Interviewer: The target is a bacterial HEPN domain-containing protein: MANKQNAIEWLKKGYHDLSSARLLYAADHYTDTIANDLQQAIEKILKSFLAYENREIKRTHNLIEIYELVTSHIQIEEHHVRILAIATAYHAKDRYPGPVDLPPKEQVKEVLDFGEALFSKVCGILDVDEKEII

The starting binder is this nanobody: QVQLVETGGGLVQAGGSLRLSCAASGNIFHIEIMGWYRQAPGKQRELVAAINLHGEKAYADSVQGRFTISRDNAKNAVYLQMNSLTPEDTAVYFCNADLGFLARDLDETLYWGQGTQVTVSS

In silico complex, binder last:
């Protein structure tokens, strides 16, 4: 049985992460912090399909793995699948002292735009009114 | 179409306080981020503080701990409490509204107020 309300709960959490990322981007904040929020947002948005199906939600941060589980719901264009790979790497914490290991701001903007578009597309696919999330 | 109106600017002595207010009006469904920017003569406009719909806040390093941003979502209003002012805070302060990605089909998603002068004398 489809569980639209369960999916909405995941989309709400994903939206909150997007909202945080957008704020920090506007404030010109450190891009590794923004990147972490974006990985979390995309993860929750994609996992909303698993929640919709009342499936066990696999504990993974690999966005490509999650996407492969939900391809019956959504098809992401090949050039955007690379963004999932980029965003997956955002979760991996970099502990080495590298003064320029921060993701480029242009890349972070591209991932933010993708995440926002993905949110709207997933809401459309699941017949969720975006106004219910905000 | 959104209009932003700032109030509360003026002349104050160093060490003093001011409270800026800005209200958004017009056909507004949703404002993701409201904020304050400032511009001193001959300088680029810079972020002072921003706040999202959920109350998360970001501040410029130069004002952290002295300024407090808040918003009233029901009134579409944003406020900036400015304490411990110094002459370096002298600028025109602009209210800003970012309607966000839910409004991306509009001609403009980013709106600015006319600005209010803050002058801090030594």
């Amino acid at each position: 049985m489809a569980n639209k309300q369960n999916a909405i709960e995941w989309l709400k959490k994903g939206y909150h992460d997007l909202s945080s990322a957008r704020l920090l981007y506007a404030a010109d904040h450190y891009t590794d912090t923004i990147a972490n929020d974006l990985q979390q947002a995309i993860e929750k948005i994609l996992k909303s399909f698993l929640a919709y199906e009342n499936r066990e939600i696999k504990r993974t941060h690999n966005l490509i793995e999650i996407y492969e589980l939900v391809t019956s719901h959504i098809q992401i264009e090949e050039h955007h699948v690379r963004i999932l790979a980029i965003a997956t790497a955002y979760h991996a914490k970099d502990r080495y002292p590298g003064p320029v290991d921060l993701p480029p701001k242009e890349q972070v903007k591209e991932v933010l735009d993708f995440g926002e578009a993905l949110f709207s597309k997933v809401c459309g696919i699941l017949d969720v009114d975006e106004k219910e999330i905000i | 179409q959104v209009q932003l109106v700032e109030t509360g600017g003026g002349l104050v002595q160093a060490g003093g306080s001011l409270r800026l207010s800005c209200a958004a009006s017009g056909n507004i469904f949703h404002i993701e981020i409201m904020g304050w920017y400032r511009q001193a003569p001959g300088k680029q406009r810079e972020l002072v503080a921003a706040i999202n719909l959920h109350g998360e806040k970001a501040y410029a390093d130069s004002v952290q701990g002295r300024f407090t941003i808040s918003r009233d979502n029901a009134k579409n209003a944003v406020y900036l409490q400015m304490n411990s002012l110094t002459p370096e805070d002298t600028a025109v302060y602009f209210c800003n509204a970012d309607l966000g990605f839910l409004a991306r089909d509009l001609d403009e998603t980013l709106y600015w107020g006319q600005g209010t002068q803050v002058t801090v004398s030594s």

How does it sit?

Designer: It lies against a mostly helical surface. Numbering each chain sequentially, the binder's E32, I33, N52, H54, E56, D98 and framework residue L47 meet the target's helix from Y15 to A27. The binder's F29, L102 and R104 reach a patch spanning the target's E116 to I134, while H30 and F101 of the binder touch both regions. Every structure and binding effect here is computed, not measured.

Interviewer: What does L102A do in CDR3?

Designer: It brings a large predicted loss. Leucine rests against the target's E130 and I134, whereas alanine only grazes I134. A methyl group is probably too short to cover that surface.

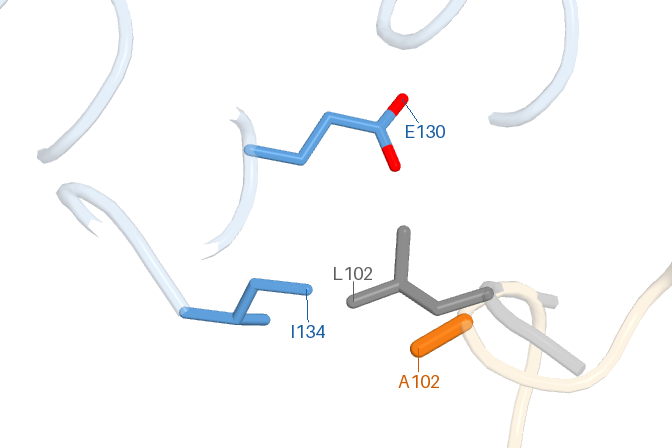
L102A near the target's E130 and I134, with the old side chain gray, the new one orange and target residues blue. These views use one predicted model apiece and draw its polar contacts as dashes; the text goes by what most predictions agree on, which may be fewer bonds.

Interviewer: And I33P, in CDR1?

Designer: The modelled interface deteriorates sharply. Isoleucine lies against the target's R22 and L23, but the proline variant cannot be placed reliably. Proline restricts the backbone and lacks an amide hydrogen, so it may distort the loop as well as remove nonpolar contact.

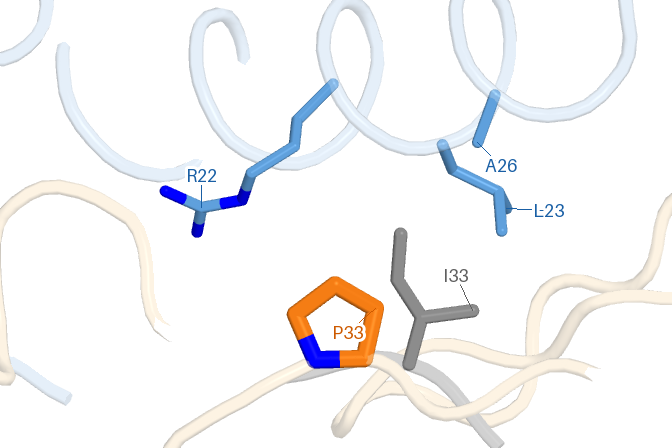
I33P beside the target's R22, L23 and A26.

Interviewer: What about R104K, in CDR3?

Designer: The prediction is essentially unchanged, so the parent, the best design so far, keeps arginine. Arginine hydrogen-bonds to the target's S120, while lysine forms a salt bridge with its E130. One polar contact seems to compensate for the other.

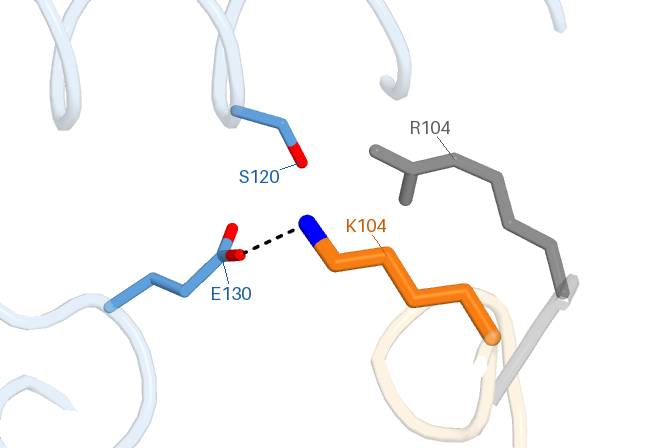
R104K with the target's S120 and E130.

Interviewer: How does F101I fare in the same loop?

Designer: It is computed to be unfavorable. Phenylalanine touches the target's Y15, E116 and F119. Isoleucine keeps the latter two but loses Y15, and the binder's H30 also loses its hydrogen bond to that tyrosine. The ring probably supplies the reach to span both target helices.

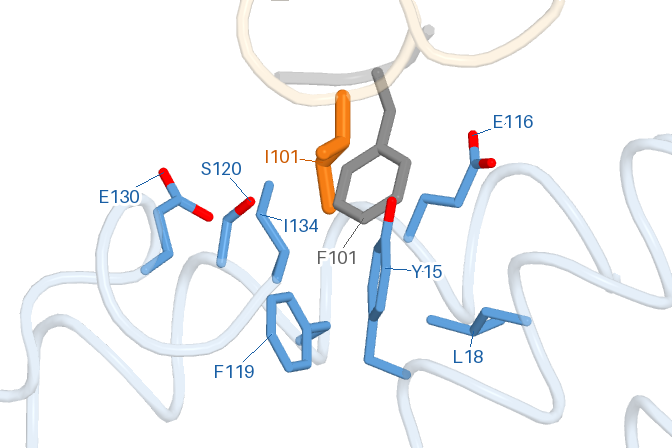
F101I among target residues including Y15, E116 and F119.

Interviewer: What happens with R104V?

Designer: That gives a predicted loss. The hydrogen bond to the target's S120 disappears, and valine finds no lasting contact in its place. Since lysine is tolerated, this position appears to suit a long, positively charged side chain.

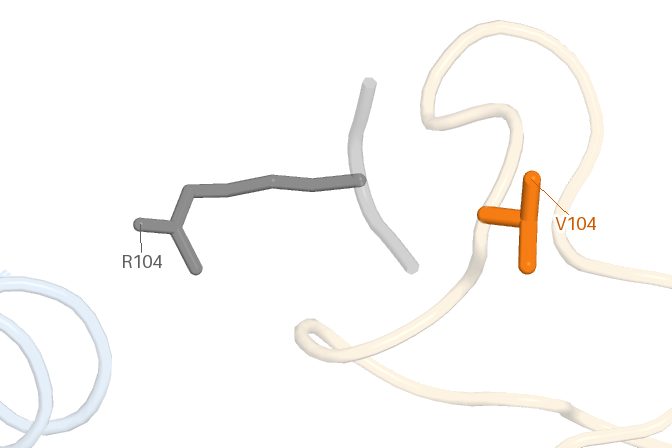
R104V, with the old binder laid onto the new pose and no target residue close enough to draw.

Interviewer: And F29E, in CDR1?

Designer: The modelled interface deteriorates. Phenylalanine leans on the target's K131 and I134. Glutamate makes a salt bridge with K131 but gives up I134, and the bond from the binder's H30 to the target's Y15 goes too. A charge pair competing with water may not repay the lost nonpolar contact.

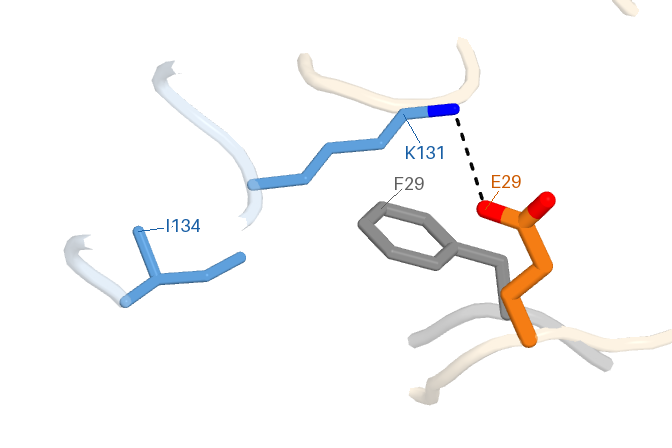
F29E next to the target's K131 and I134.

Interviewer: What comes of D98P, in CDR3?

Designer: A large predicted loss. Aspartate forms a salt bridge with the target's R22, and with proline the binder has no dependable placement. The missing charge, a constrained backbone or both could be responsible.

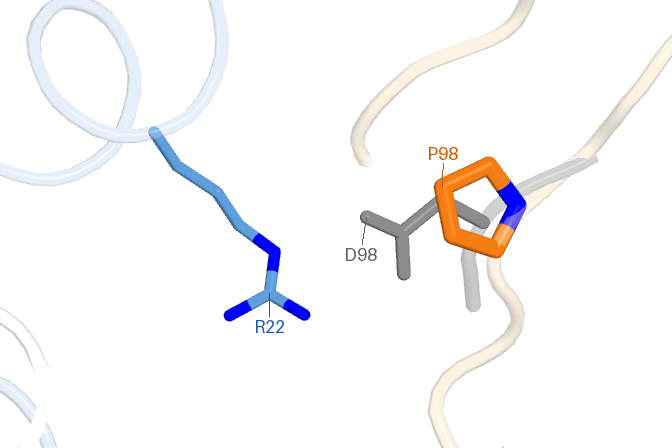
D98P laid onto the parent's pose, beside the target's R22.

Interviewer: How about E32L, in CDR1?

Designer: It is computed to be strongly unfavorable. Glutamate hydrogen-bonds to the target's Y15 and S19, which a leucine side chain cannot do, and the variant's position becomes uncertain. Those bonds probably help align the binder on the helix.

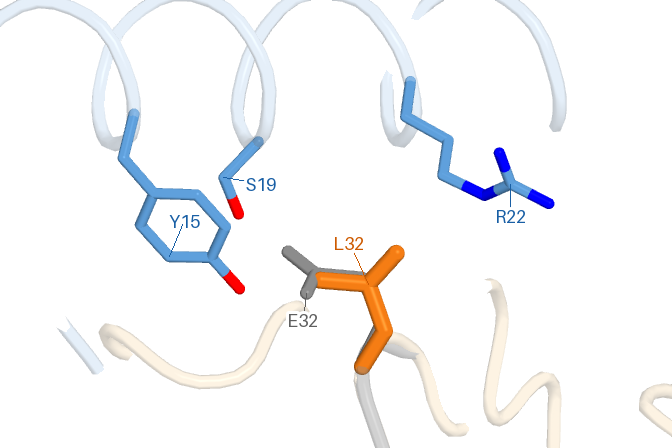
E32L laid onto the parent's pose, with the target's Y15, S19 and R22.

Interviewer: What does I33L do?

Designer: It gives a predicted gain, and this variant becomes the parent. Leucine touches the target's R22 and L23 just as isoleucine does, so the contact partners don't explain the difference. Moving the branch farther from the backbone may give a closer fit against L23 and the nonpolar stem of R22.

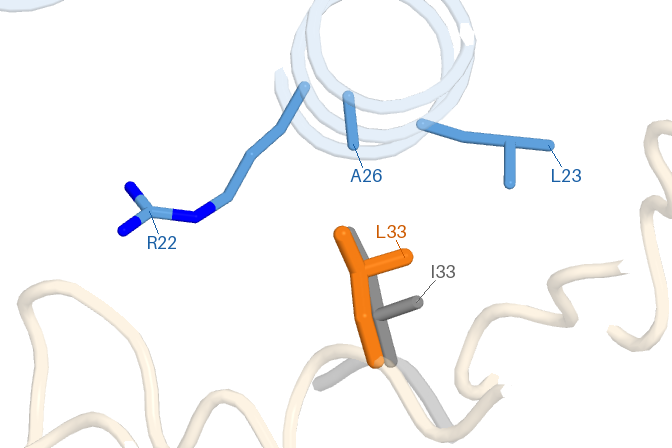
I33L beside the target's R22, L23 and A26.

Interviewer: With L33 in place, what about A50P in CDR2?

Designer: The modelled interface deteriorates, so alanine stays. Alanine only brushes the target's L23. Proline makes fuller contact, but the binder's A58 loses its own contact with L23. The rigid ring may shift the neighboring strand.

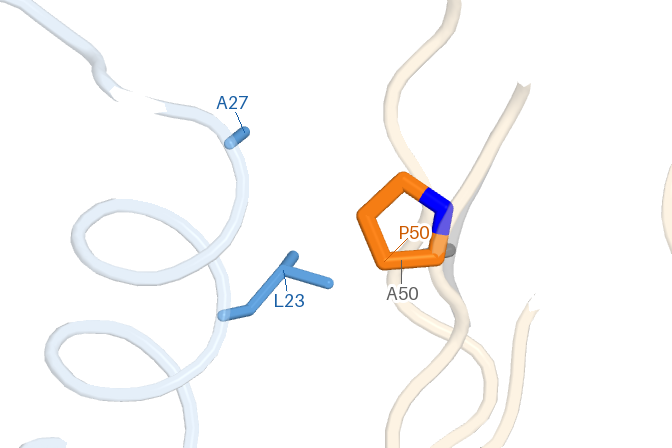
A50P near the target's L23 and A27.

Interviewer: And L102Y, in CDR3?

Designer: The predicted loss is large. In this parent, leucine nestles among the target's Y15, E130 and I134, whereas the tyrosine variant has no trustworthy fit. Taken with alanine, that suggests a space needing more than a methyl group but unsuited to a bulky ring with a polar tip.

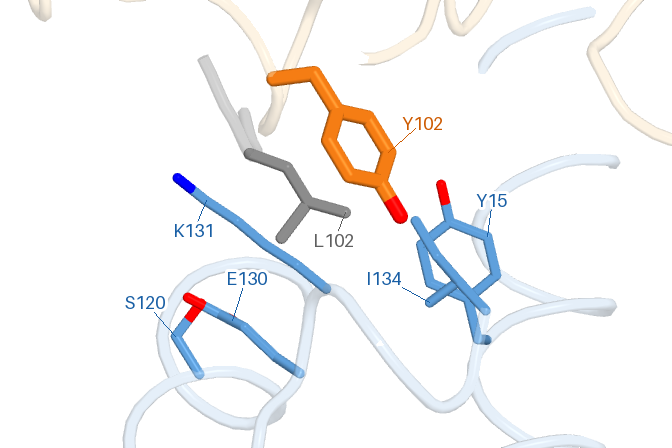
L102Y laid onto the parent's pose, among target residues including Y15, E130 and I134.

Interviewer: What happens with H54F, in CDR2?

Designer: The modelled interface improves, and F54 joins L33 in the parent. Histidine touches the target's Y15 and H16 and hydrogen-bonds to its S19. Phenylalanine lies against all three, while the binder's N52 regains a bond to S19, present at the start but absent in the I33L parent. The binder's E56 loses some close contact with the target's S20. A nonpolar ring may cover this spot better while asparagine satisfies the serine.

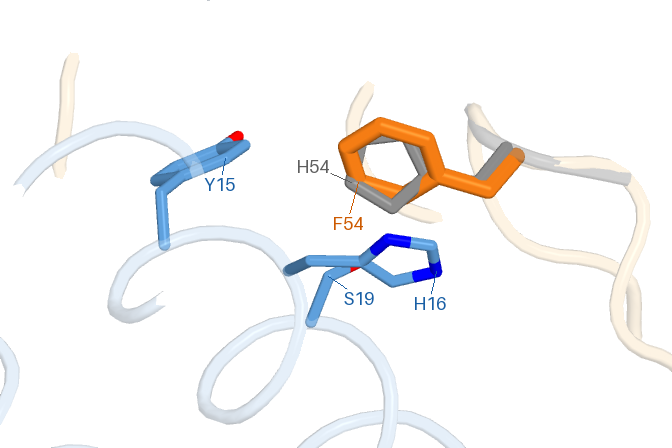
H54F with the target's Y15, H16 and S19.

Interviewer: How does N52L fare in that loop?

Designer: It is computed to be very unfavorable. Asparagine bonds to the target's S19 and touches its L23, and with leucine no reliable arrangement emerges. The two side chains are similar in size, which points to the loss of the polar amide.

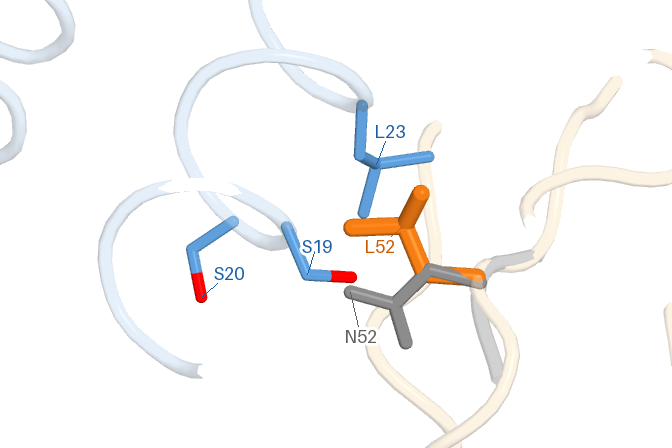
N52L laid onto the parent's pose, near the target's S19, S20 and L23.

Interviewer: And N52Y?

Designer: That is also a large predicted loss. The variant cannot be positioned with any certainty, so nothing clearly replaces asparagine's contacts with the target's S19 and L23. Tyrosine can hydrogen-bond, but its hydroxyl sits much farther out. The position seems to need a side chain both compact and polar.

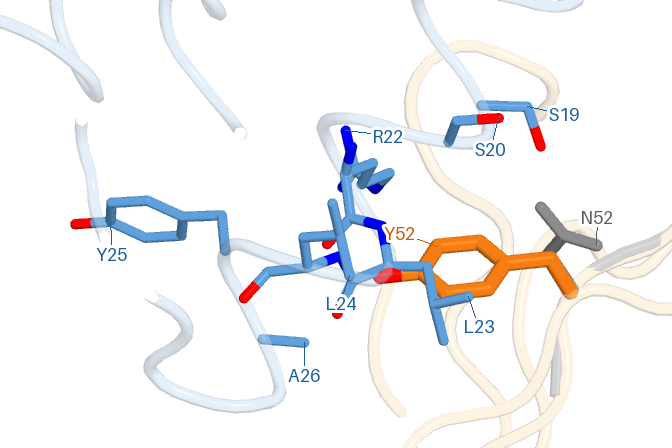
N52Y laid onto the parent's pose, with target residues including S19, S20 and L23.

Interviewer: What about H30F, in CDR1?

Designer: The modelled interface deteriorates greatly. In this parent, histidine touches the target's I134 and no longer bonds to its Y15. Phenylalanine touches I134 too. Elsewhere, the binder's F101 and L102 gain contact with the target's L18 and F119 respectively, while the binder's N52 parts from the target's L23. These shifts don't readily explain so large an effect.

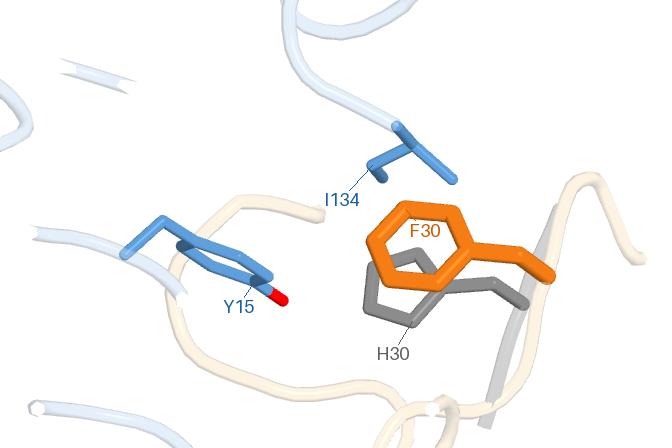
H30F beside the target's Y15 and I134.

Interviewer: What does L102Y do now that the parent carries F54?

Designer: Again it brings a large predicted loss. Leucine still meets the target's Y15, E130 and I134, and tyrosine again leaves the binder's placement unresolved. The swap in CDR2 apparently does nothing to accommodate it.

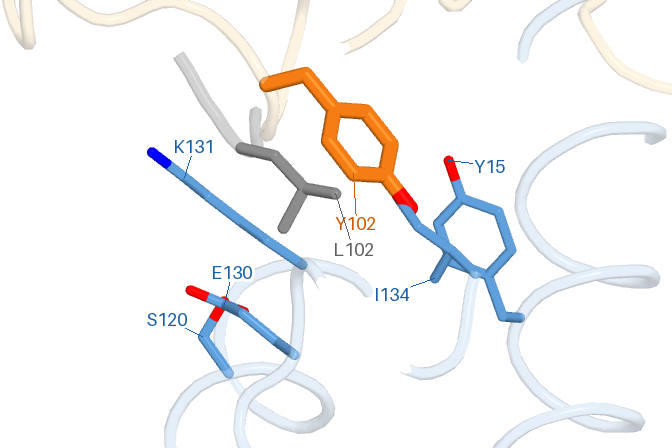
L102Y laid onto the F54 parent's pose, among target residues including Y15, E130 and I134.

Interviewer: Which design comes out best overall?

Designer: The one carrying I33L and H54F, with a large predicted gain over the start and a confidently modelled interface. Its sequence is: QVQLVETGGGLVQAGGSLRLSCAASGNIFHIELMGWYRQAPGKQRELVAAINLFGEKAYADSVQGRFTISRDNAKNAVYLQMNSLTPEDTAVYFCNADLGFLARDLDETLYWGQGTQVTVSS

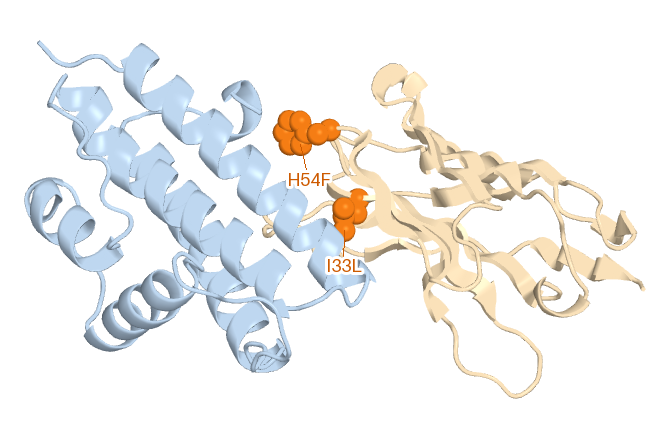
The whole final complex, with the target pale blue, the binder pale orange and the side chains changed by I33L and H54F as orange spheres.

Interviewer: So what does this target want from a binder?

Designer: The predictions favor precise polar contacts flanked by well-fitted nonpolar ones. Along the target's helix, that means the binder's E32 bonding to Y15 and S19, a compact N52 bonding to S19, and an acidic D98 pairing with R22. Around them, leucine at binder position 33 covers the target's R22 and L23, and phenylalanine at 54 covers its Y15, H16 and S19.

Toward the target's F119 and I134, the predictions favor aromatic rings at binder positions 29 and 101, leucine at 102, histidine over phenylalanine at 30, and a long positive side chain at 104. They argue against proline at 33, 50 or 98, against replacing polar E32 or N52 with leucine, against a bulky ring at 52 or 102, and against cutting 102 or 104 short.